# Fitting an antibody to an acidic loop of a DUF2158 protein

A loop that interleaves aspartates with isoleucines poses an awkward chemical problem: its charges prefer water or polar partners, while the hydrocarbon beside them prefers burial. Such a loop, with its flanking strands, formed the site on this target, a DUF2158 domain-containing protein from Pseudomonadota. The binder was an antibody Fv.

Target sequence: MSNDSLFSVGDIVTLKSGGPAMTVMEVNTEPNIDIDGDIEIDANGRTVYVPNGNYTCQWFAGKKLESGVFPKESLLAVENNK

Starting Fv: VH: QVQLQESGPGLVKPSETLSLTCTVSGFSTSRSSVHWVRQAPGKGLEWLGVINKKRSPFYNTPFTSRLTISVDTSKNQFSLKLSSVTAADTAVYYCARIGDSAFDHWGQGTLVTVSS VL: EIVLTQSPDFQSVTPKEKVTITCRASQSVGSYLHWYQQKPDQSPKLLIKHAKQLQSGIPSRFSGSGSGTDFTLTINSLEAEDAATYYCQQVFSGPLTFGQGTKLEIK

The predicted pose of the binder on its target:
């Protein structure tokens, strides 16, 4: 999996519109379609996946742990917990 | 013009090896992958496998022990070998080129019958 | 392996009417789902790629919708030449898989 994603698992983010700090739990991915239109397959015969621009995040709403999927365009980085 | 044409024997005896070729034109085998798909009479489409342009094959799970897909770039030919055939392998066999992840060009198909 | 289940398996339809065929994936395929048409004794023909993109040369009465697990092929005003079997296909994860097919007949 490529590490070209804007955020990584463990990063702290918030929505641009406000709200609680959230932890990135997953960098969501999609199949890599190369410049010739082929589905990229590695030397072991496995599909190569790349970040799709979405992130699965978790946060607390009071005592409840919530989860959701957010596009990168809606997210801002928060400091890496100094 | 992109074209694909399957060829091979129409009749194969049980337990033997089914051997087909897909001859292509209008594109380079070094730039595109070709997939194999089959269709038993009256049934749906079944993906068999691919050899990509980096010559790494990937086979559908039921066929991993019996299927070999290869390419000969000097002849613009893809080959399929399916060993230990039974009547369940009777089908029309297609080769197809992928473009933008979809099968945008197909051969006309060749019927292979497995019978004594 | 991702299983695609189409509905209905068979439908007898009247010309000029709207036809809807569905495809449900056993897990999300995003938009990596394609639709093919196959007429008797012919090779499959690509209709729709990436769930919604009409392939060049395909009449505008065909359209696709959906993402994730639920997808629909619509024929807005059926013509006699549309009698065929229709297949969805996912390319999100190998092995690549097809739906079982939907056969349309003209009444």
């Amino acid at each position: 999996m490529s590490n070209d994603s804007l955020f990584s698992v463990g990063d702290i983010v918030t929505l641009k519109s406000g709200g609680p700090a959230m932890t990135v739990m997953e960098v969501n991915t999609e199949p890599n379609i190369d410049i010739d239109g082929d589905i990229e397959i590695d030397a072991n015969g496995r599909t190569v996946y790349v970040p799709n621009g979405n992130y699965t995040c978790q946060w607390f709403a009071g005592k409840k742990l919530e989860s959701g999927v957010f596009p990168k365009e809606s997210l801002l980085a928060v400091e890496n917990n100094k | 013009q992109v074209q694909l044409q399957e060829s091979g024997p129409g009749l194969v005896k049980p337990s033997e090896t089914l051997s087909l070729t897909c001859t292509v034109s209008g594109f380079s085998t070094s730039r595109s992958s070709v997939h194999w798909v089959r269709q038993a009479p009256g049934k749906g489409l079944e993906w068999l496998g691919v050899i990509n342009k980096k010559r790494s094959p990937f086979y559908n799970t039921p066929f991993t022990s019996r299927l070999t897909i290869s390419v000969d770039t000097s002849k613009n030919q893809f080959s399929l070998k399916l060993s230990s055939v039974t009547a369940a392998d009777t089908a029309v066999y297609y080769c197809a080129r992928i473009g933008d992840s979809a099968f945008d060009h197909w051969g006309q198909g060749t019927l292979v019958t497995v019978s004594s | 392996e991702i299983v695609l289940t189409q509905s209905p398996d068979f439908q007898s339809v009247t010309p000029k009417e709207k036809v809807t065929i569905t495809c449900r994936a056993s897990q999300s395929v995003g938009s990596y789902l394609h639709w093919y048409q196959q007429k008797p004794d012919q090779s499959p023909k690509l209709l729709i790629k990436h769930a919604k993109q009409l392939q060049s040369g395909i009449p505008s009465r065909f359209s696709g919708s959906g993402s994730g697990t639920d997808f629909t092929l619509t024929i807005n005003s059926l013509e006699a030449e549309d009698a065929a079997t229709y297949y969805c296909q996912q390319v999100f994860s190998g092995p690549l898989t097809f739906g079982q097919g939907t056969k349309l007949e003209i009444k």

All structures and effects on binding were computational predictions, not measurements. Residues are numbered sequentially along each chain, without an antibody numbering scheme. Each step was compared with the parent sequence, meaning the best design up to that point.

## The heavy-chain CDR2 edge and the light-chain aromatics

Step 1 made heavy-chain S56I in the starting Fv, which could not be placed reliably on the target, so the serine had no assignable contacts. The variant came out ahead in the prediction and became the parent sequence. I56 rested against target D42 and A43, and its branched hydrocarbon probably offered a packing surface that serine lacked.

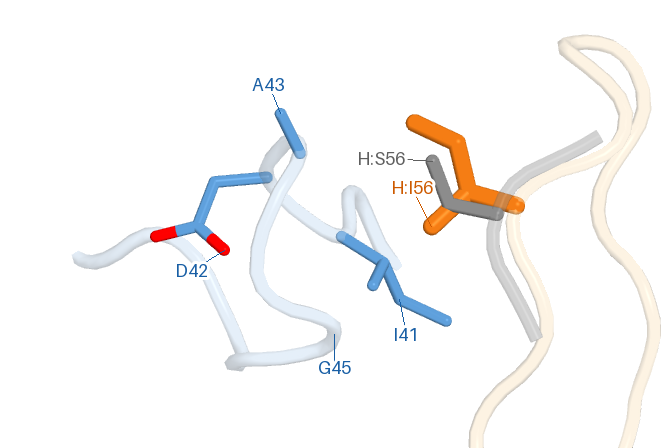
Heavy-chain S56I is shown with the old side chain in gray, the new one in orange, and target I41, D42, A43 and G45 in blue. Throughout, dashed lines are the polar contacts of just the one model drawn; the description keeps to bonds found in a majority of the models.

Step 2 combined light-chain Y32F+F92P. Y32 had hydrogen-bonded to target E30 and lain against E30, P31 and I33. F92 had covered target T29, P31 and Y49, with a backbone hydrogen bond to Y49. The pair was expected to be a much weaker binder and had no dependable placement. Proline removes the aromatic ring and constrains the backbone, a plausible cause, though this step did not separate the substitutions.

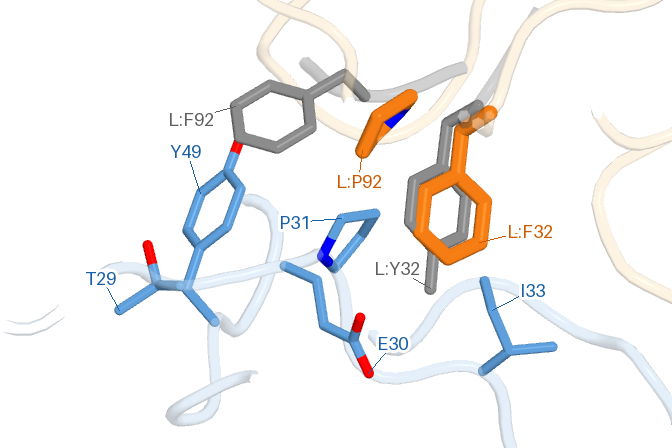
Light-chain Y32F+F92P is overlaid on the parent complex beside target T29, E30, P31, I33 and Y49.

## The acidic loop and its neighboring strands

In step 3, heavy-chain S101T altered a CDR3 serine that sat against target I33 and I39 and shared a backbone-to-backbone hydrogen bond with G37. It came out behind in the prediction, with its binding geometry uncertain. Threonine's extra methyl group may have crowded a spot where the two backbones approached closely.

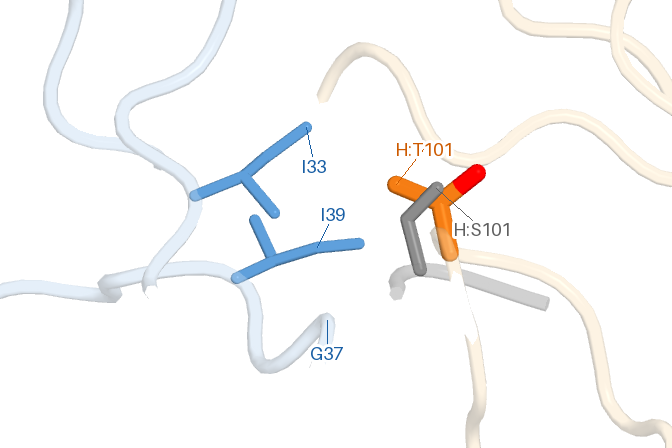
Heavy-chain S101T appears with target I33, G37 and I39.

Step 4 tried heavy-chain K53R + light-chain S93R. K53 had formed salt bridges with target D34 and D36, whereas S93 only grazed target Y49. The prediction put this variant far behind and gave no trustworthy complex. Both new residues were positive, which suggests that complementing an acidic target's charge was not enough without a suitable shape.

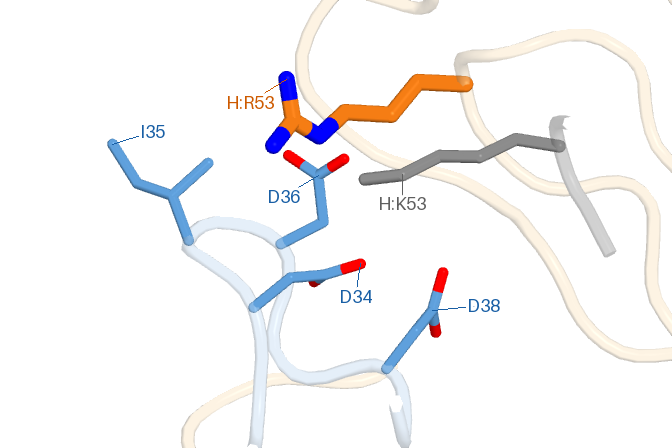
Heavy-chain K53R is drawn near target D34, I35, D36 and D38.

Light-chain F92L stood alone in step 5, replacing the ring that met target T29, P31 and Y49. A much weaker binder was expected, and its contacts could not be assigned. Leucine is also hydrophobic, so the position seemed to need the breadth and flatness of an aromatic ring, which suits packing against proline and tyrosine.

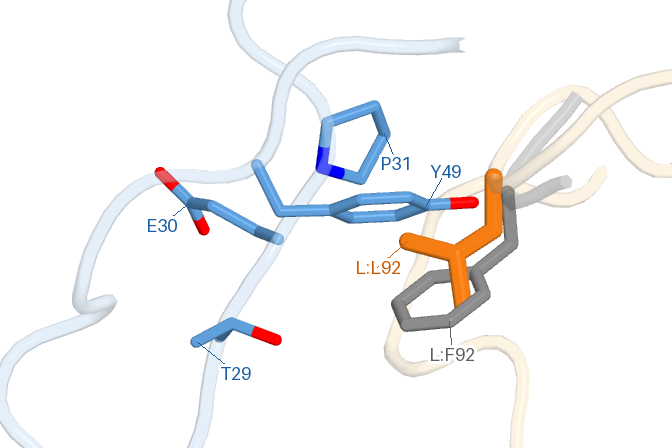
Light-chain F92L is superimposed on the parent complex with target T29, E30, P31 and Y49.

Step 6 introduced heavy-chain N52V+K53H. N52 had made marginal contact with target I41, and K53 had paired with target D34 and D36. The variant fell far behind in the prediction, without a settled orientation. Histidine is shorter than lysine and mostly uncharged at neutral pH, so lost salt bridges were a likely cost, although valine may have contributed.

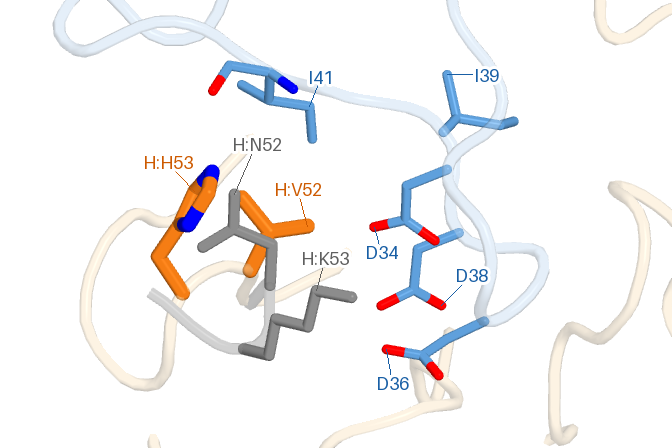
Heavy-chain N52V+K53H is overlaid on the parent complex near target D34, D36, D38, I39 and I41.

Step 7 made heavy-chain I98M, at a CDR3 residue nestled against target D38 and I39. This design was expected to be a stronger binder, and M98 joined I56 in the parent sequence. Methionine touched target I39, while heavy-chain K53 gained a salt bridge to target D38 and heavy-chain F58 lost its packing against target G45. The flexible, unbranched side chain may have let the loop settle closer to the lysine.

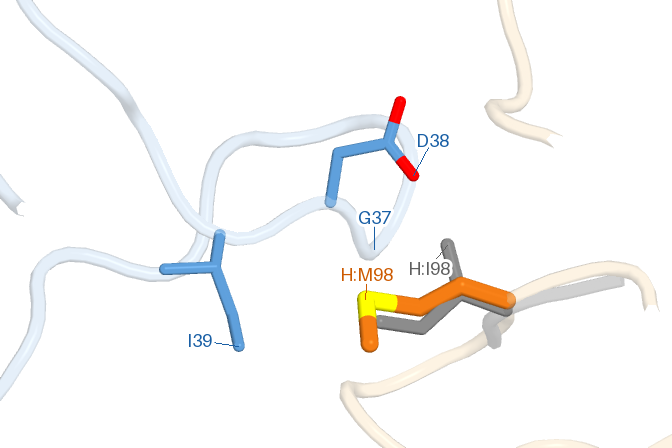
Heavy-chain I98M is shown beside target G37, D38 and I39.

## The CDR1 loops and their neighbors

In step 8, heavy-chain S33H replaced a serine that held target D38 through both backbone and side-chain hydrogen bonds. It came out far behind in the prediction, and no reliable arrangement emerged. An imidazole ring was probably too bulky to stand in for a small hydroxyl so close to the aspartate.

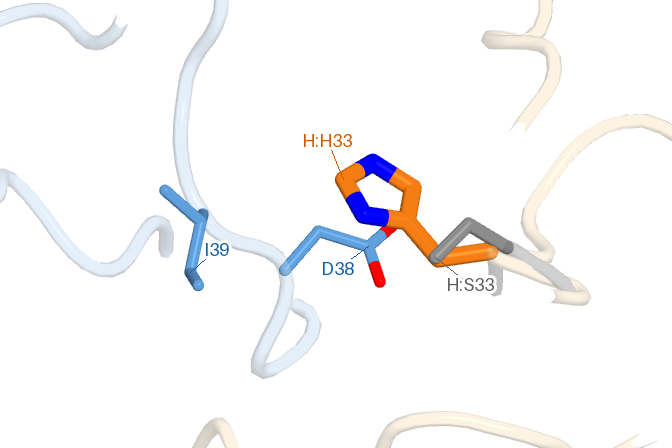
Heavy-chain S33H is laid over the parent complex next to target D38 and I39.

Step 9 paired heavy-chain S32Y + light-chain Y32H. The serine had brushed target D36 and D38, while the tyrosine had covered target E30, P31 and I33 and hydrogen-bonded to E30. The result was expected to be a much weaker binder and could not be positioned with confidence. A smaller, more polar light-chain ring may have suited that patch poorly, but neither substitution was tested alone.

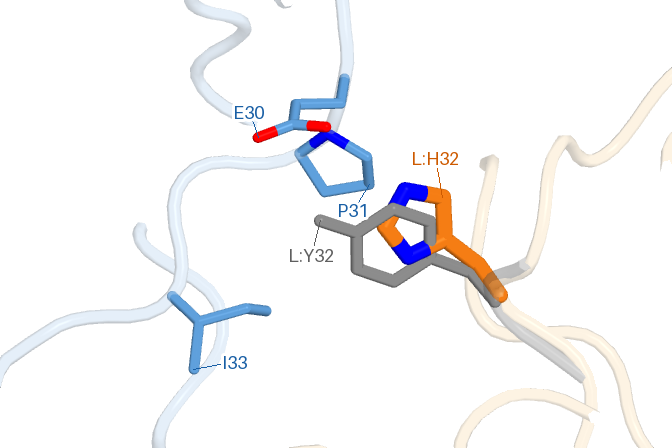
Light-chain Y32H is superimposed on the parent complex with target E30, P31 and I33.

Heavy-chain S32R+V50F, in step 10, changed two lightly engaged residues: S32 near target D36 and D38, and V50 near target I41. The prediction placed it far behind. R32 hydrogen-bonded to the target D36 backbone, F50 pressed against I41, and light-chain S93 gained a hydrogen bond to target Y49. However, heavy-chain K53 lost its salt bridge to target D38. That loss or crowding may have mattered, but the contacts did not explain so large a setback.

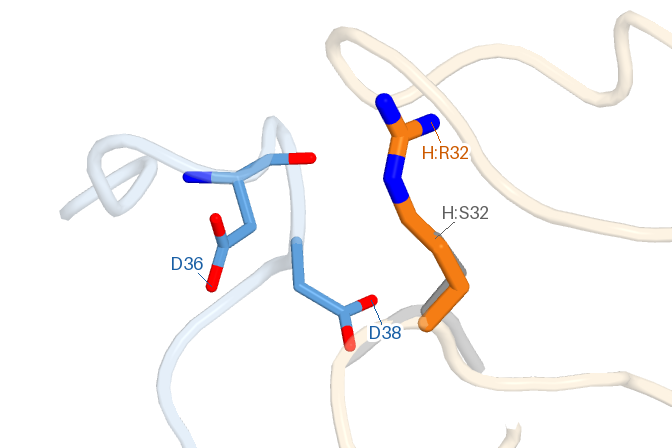
Heavy-chain S32R appears beside target D36 and D38.

Step 11 brought together heavy-chain R31S + light-chain Y32W. R31 had leaned on target D36 and formed a salt bridge with it, and Y32 had engaged target E30, P31 and I33. This variant was expected to be a far weaker binder, with no credible placement. Removing the charge pair, enlarging the ring, or both could have been responsible.

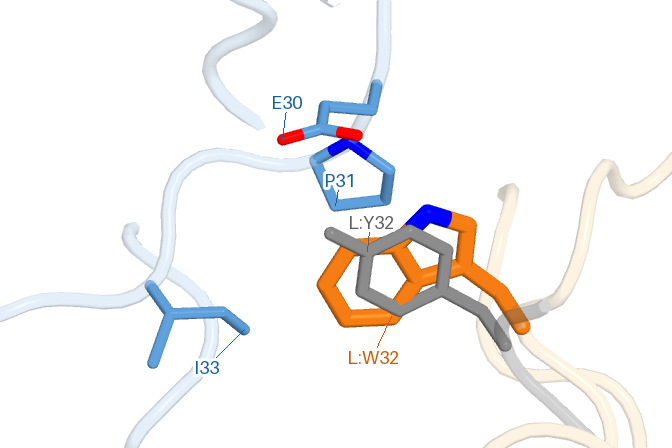
Light-chain Y32W is drawn with target E30, P31 and I33.

## The CDR3 loops and adjacent charge pairs

Step 12 made heavy-chain K53N+D100Q. K53 had bridged to target D34, D36 and D38, and the backbone of D100 had hydrogen-bonded to that of target G37. The design came out far behind in the prediction, its contacts unresolved. Short, neutral asparagine cannot form salt bridges, a likely handicap, although the effect of glutamine was not isolated.

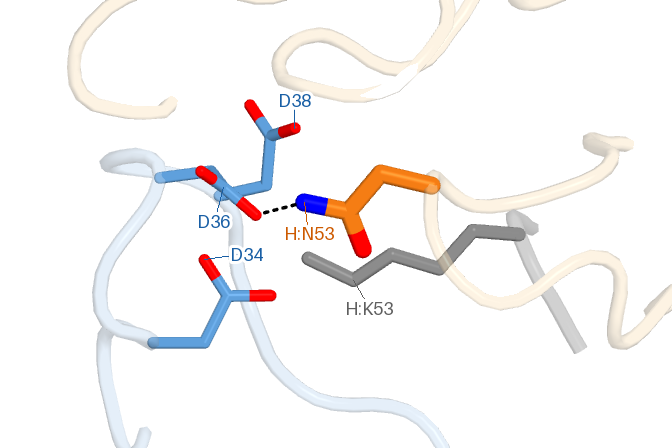
Heavy-chain K53N is shown with target D34, D36 and D38.

In step 13, heavy-chain M98S + light-chain F92L replaced the methionine touching target I39 and the ring touching target P31 and Y49. A much weaker binder was predicted, with no well-defined complex. F92L had been very costly alone in step 5 and might have sufficed here, so little could be concluded about serine.

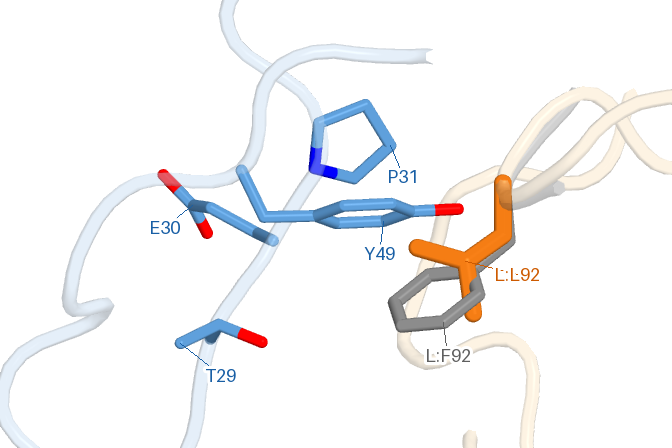
Light-chain F92L is overlaid on the parent complex near target T29, E30, P31 and Y49.

## The strand-facing patch and the interface rim

Step 14 tested light-chain Y32F+S93D. Y32 had hydrogen-bonded to target E30 while covering E30, P31 and I33, and S93 had scarcely reached target Y49. The pair came out ahead in the prediction, and both substitutions were carried forward. F32 kept the packing without the hydrogen bond, D93 hydrogen-bonded to target Y49, and heavy-chain F58 eased away from target I41. The new bond may have helped, though credit belonged to the pair. The tyrosine hydroxyl appeared dispensable, pointing to proline as the likelier problem in step 2.

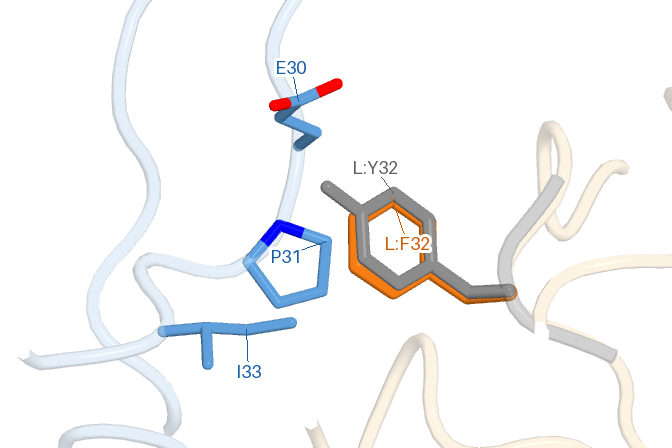
Light-chain Y32F appears alongside target E30, P31 and I33.

Step 15 made heavy-chain F58S, at a ring that now only skimmed target I41 and G45. It was expected to be a weaker binder. S58 hydrogen-bonded to the target D42 backbone, heavy-chain W47 met target I41, and light-chain F92 and G94 gained backbone hydrogen bonds to target T47. These gains did not account for the outcome; perhaps the ring had usefully shielded the rim from water.

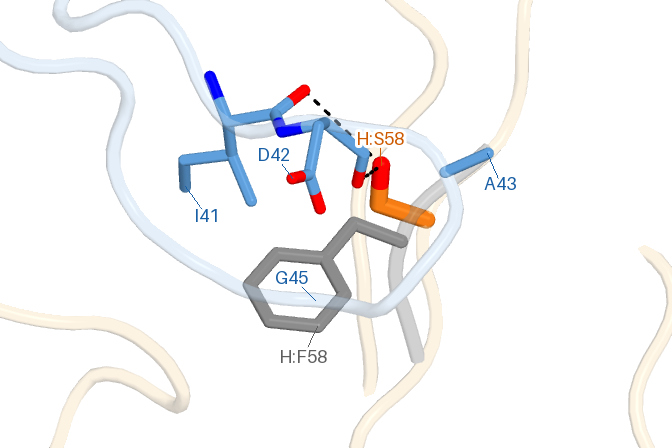
Heavy-chain F58S is shown near target I41, D42, A43 and G45, with the parent binder superimposed on the variant complex.

Heavy-chain S32Y+S33A followed in step 16. S32 had lightly touched target D36 and D38, and S33 had hydrogen-bonded to D38. The variant came out behind in the prediction. Heavy-chain Y32 remained peripheral, A33 kept only the backbone hydrogen bond, and heavy-chain M98 lost packing it had by then acquired against target D38. Together with step 8, this suggested that position 33 benefited from being both small and hydroxyl-bearing, although S32Y could have shared the blame.

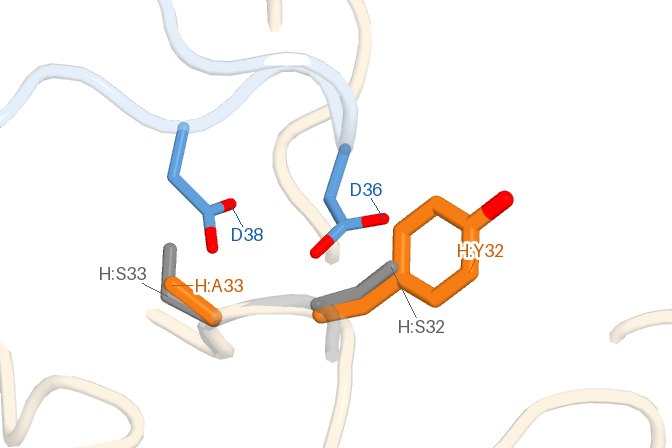
Heavy-chain S32Y+S33A is drawn beside target D36 and D38.

Step 17 combined light-chain F92W+G94Q. F92 had rested on target P31 and Y49, with a backbone hydrogen bond to Y49, while G94 just reached target T47. The variant was expected to be a stronger binder, and both substitutions were kept. W92 preserved those contacts and extended to target E30, while Q94 lightly touched target I41, G45 and T47. A broader aromatic face would fit the earlier results with leucine and proline, but glutamine may also have contributed.

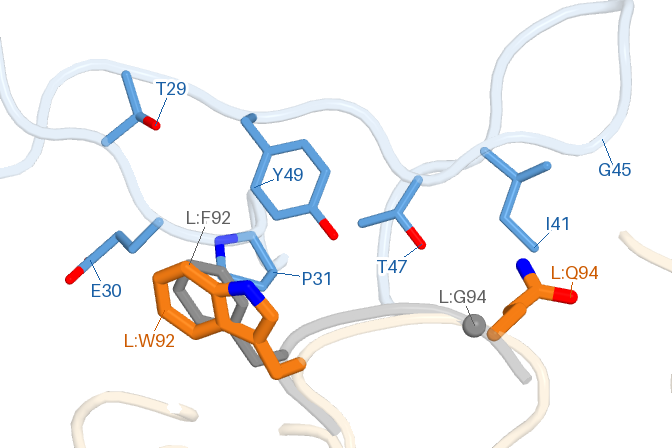
Light-chain F92W+G94Q is shown with target T29, E30, P31, I41, G45, T47 and Y49.

## The whole interface

The step 17 design was the best overall, carrying heavy-chain S56I+I98M and light-chain Y32F+F92W+S93D+G94Q. It came out far ahead of the starting Fv in the prediction, with moderate confidence in its modelled interface.

Final Fv: VH: QVQLQESGPGLVKPSETLSLTCTVSGFSTSRSSVHWVRQAPGKGLEWLGVINKKRIPFYNTPFTSRLTISVDTSKNQFSLKLSSVTAADTAVYYCARMGDSAFDHWGQGTLVTVSS VL: EIVLTQSPDFQSVTPKEKVTITCRASQSVGSFLHWYQQKPDQSPKLLIKHAKQLQSGIPSRFSGSGSGTDFTLTINSLEAEDAATYYCQQVWDQPLTFGQGTKLEIK

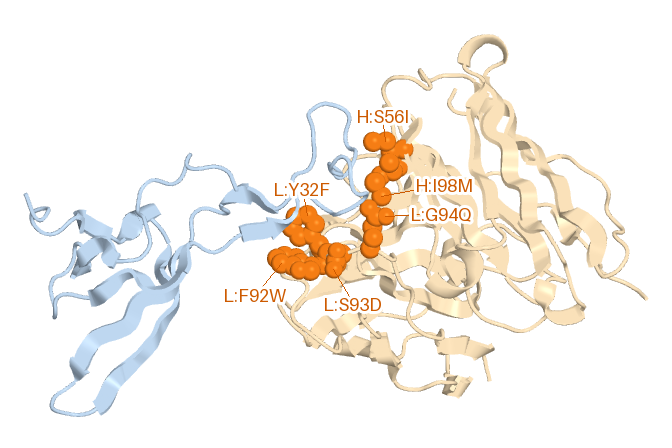
The whole final complex shows the target in pale blue and the binder in pale orange, with side chains that differ from the start as orange spheres.

Around the target's aspartates, the predictions favored precisely placed polar partners: heavy-chain R31 against D36, heavy-chain K53 against D34 and D36, and the small hydroxyl of heavy-chain S33 against D38. Every replacement of K53 fell far behind, even arginine, though each came with a second substitution.

For the loop's nonpolar surface, they favored flexible heavy-chain M98 and light-chain V91 against target I39, with hydrophobic heavy-chain I56 and F58 beside target A43 and G45. Heavy-chain D100 and S101 held the backbone of target G37, and serine was preferred to threonine at 101. Toward the strands, they favored aromatic light-chain F32 and W92 over target E30 and P31, with a hydrogen-bond acceptor, light-chain D93, facing target Y49.

The predictions argued against bulk at heavy-chain 33 or 101, removal of the rings at light-chain 92 or heavy-chain 58, and adding positive charge simply because the target is acidic. They favored designs that refined the packing while keeping the salt bridges to target D34 and D36 intact.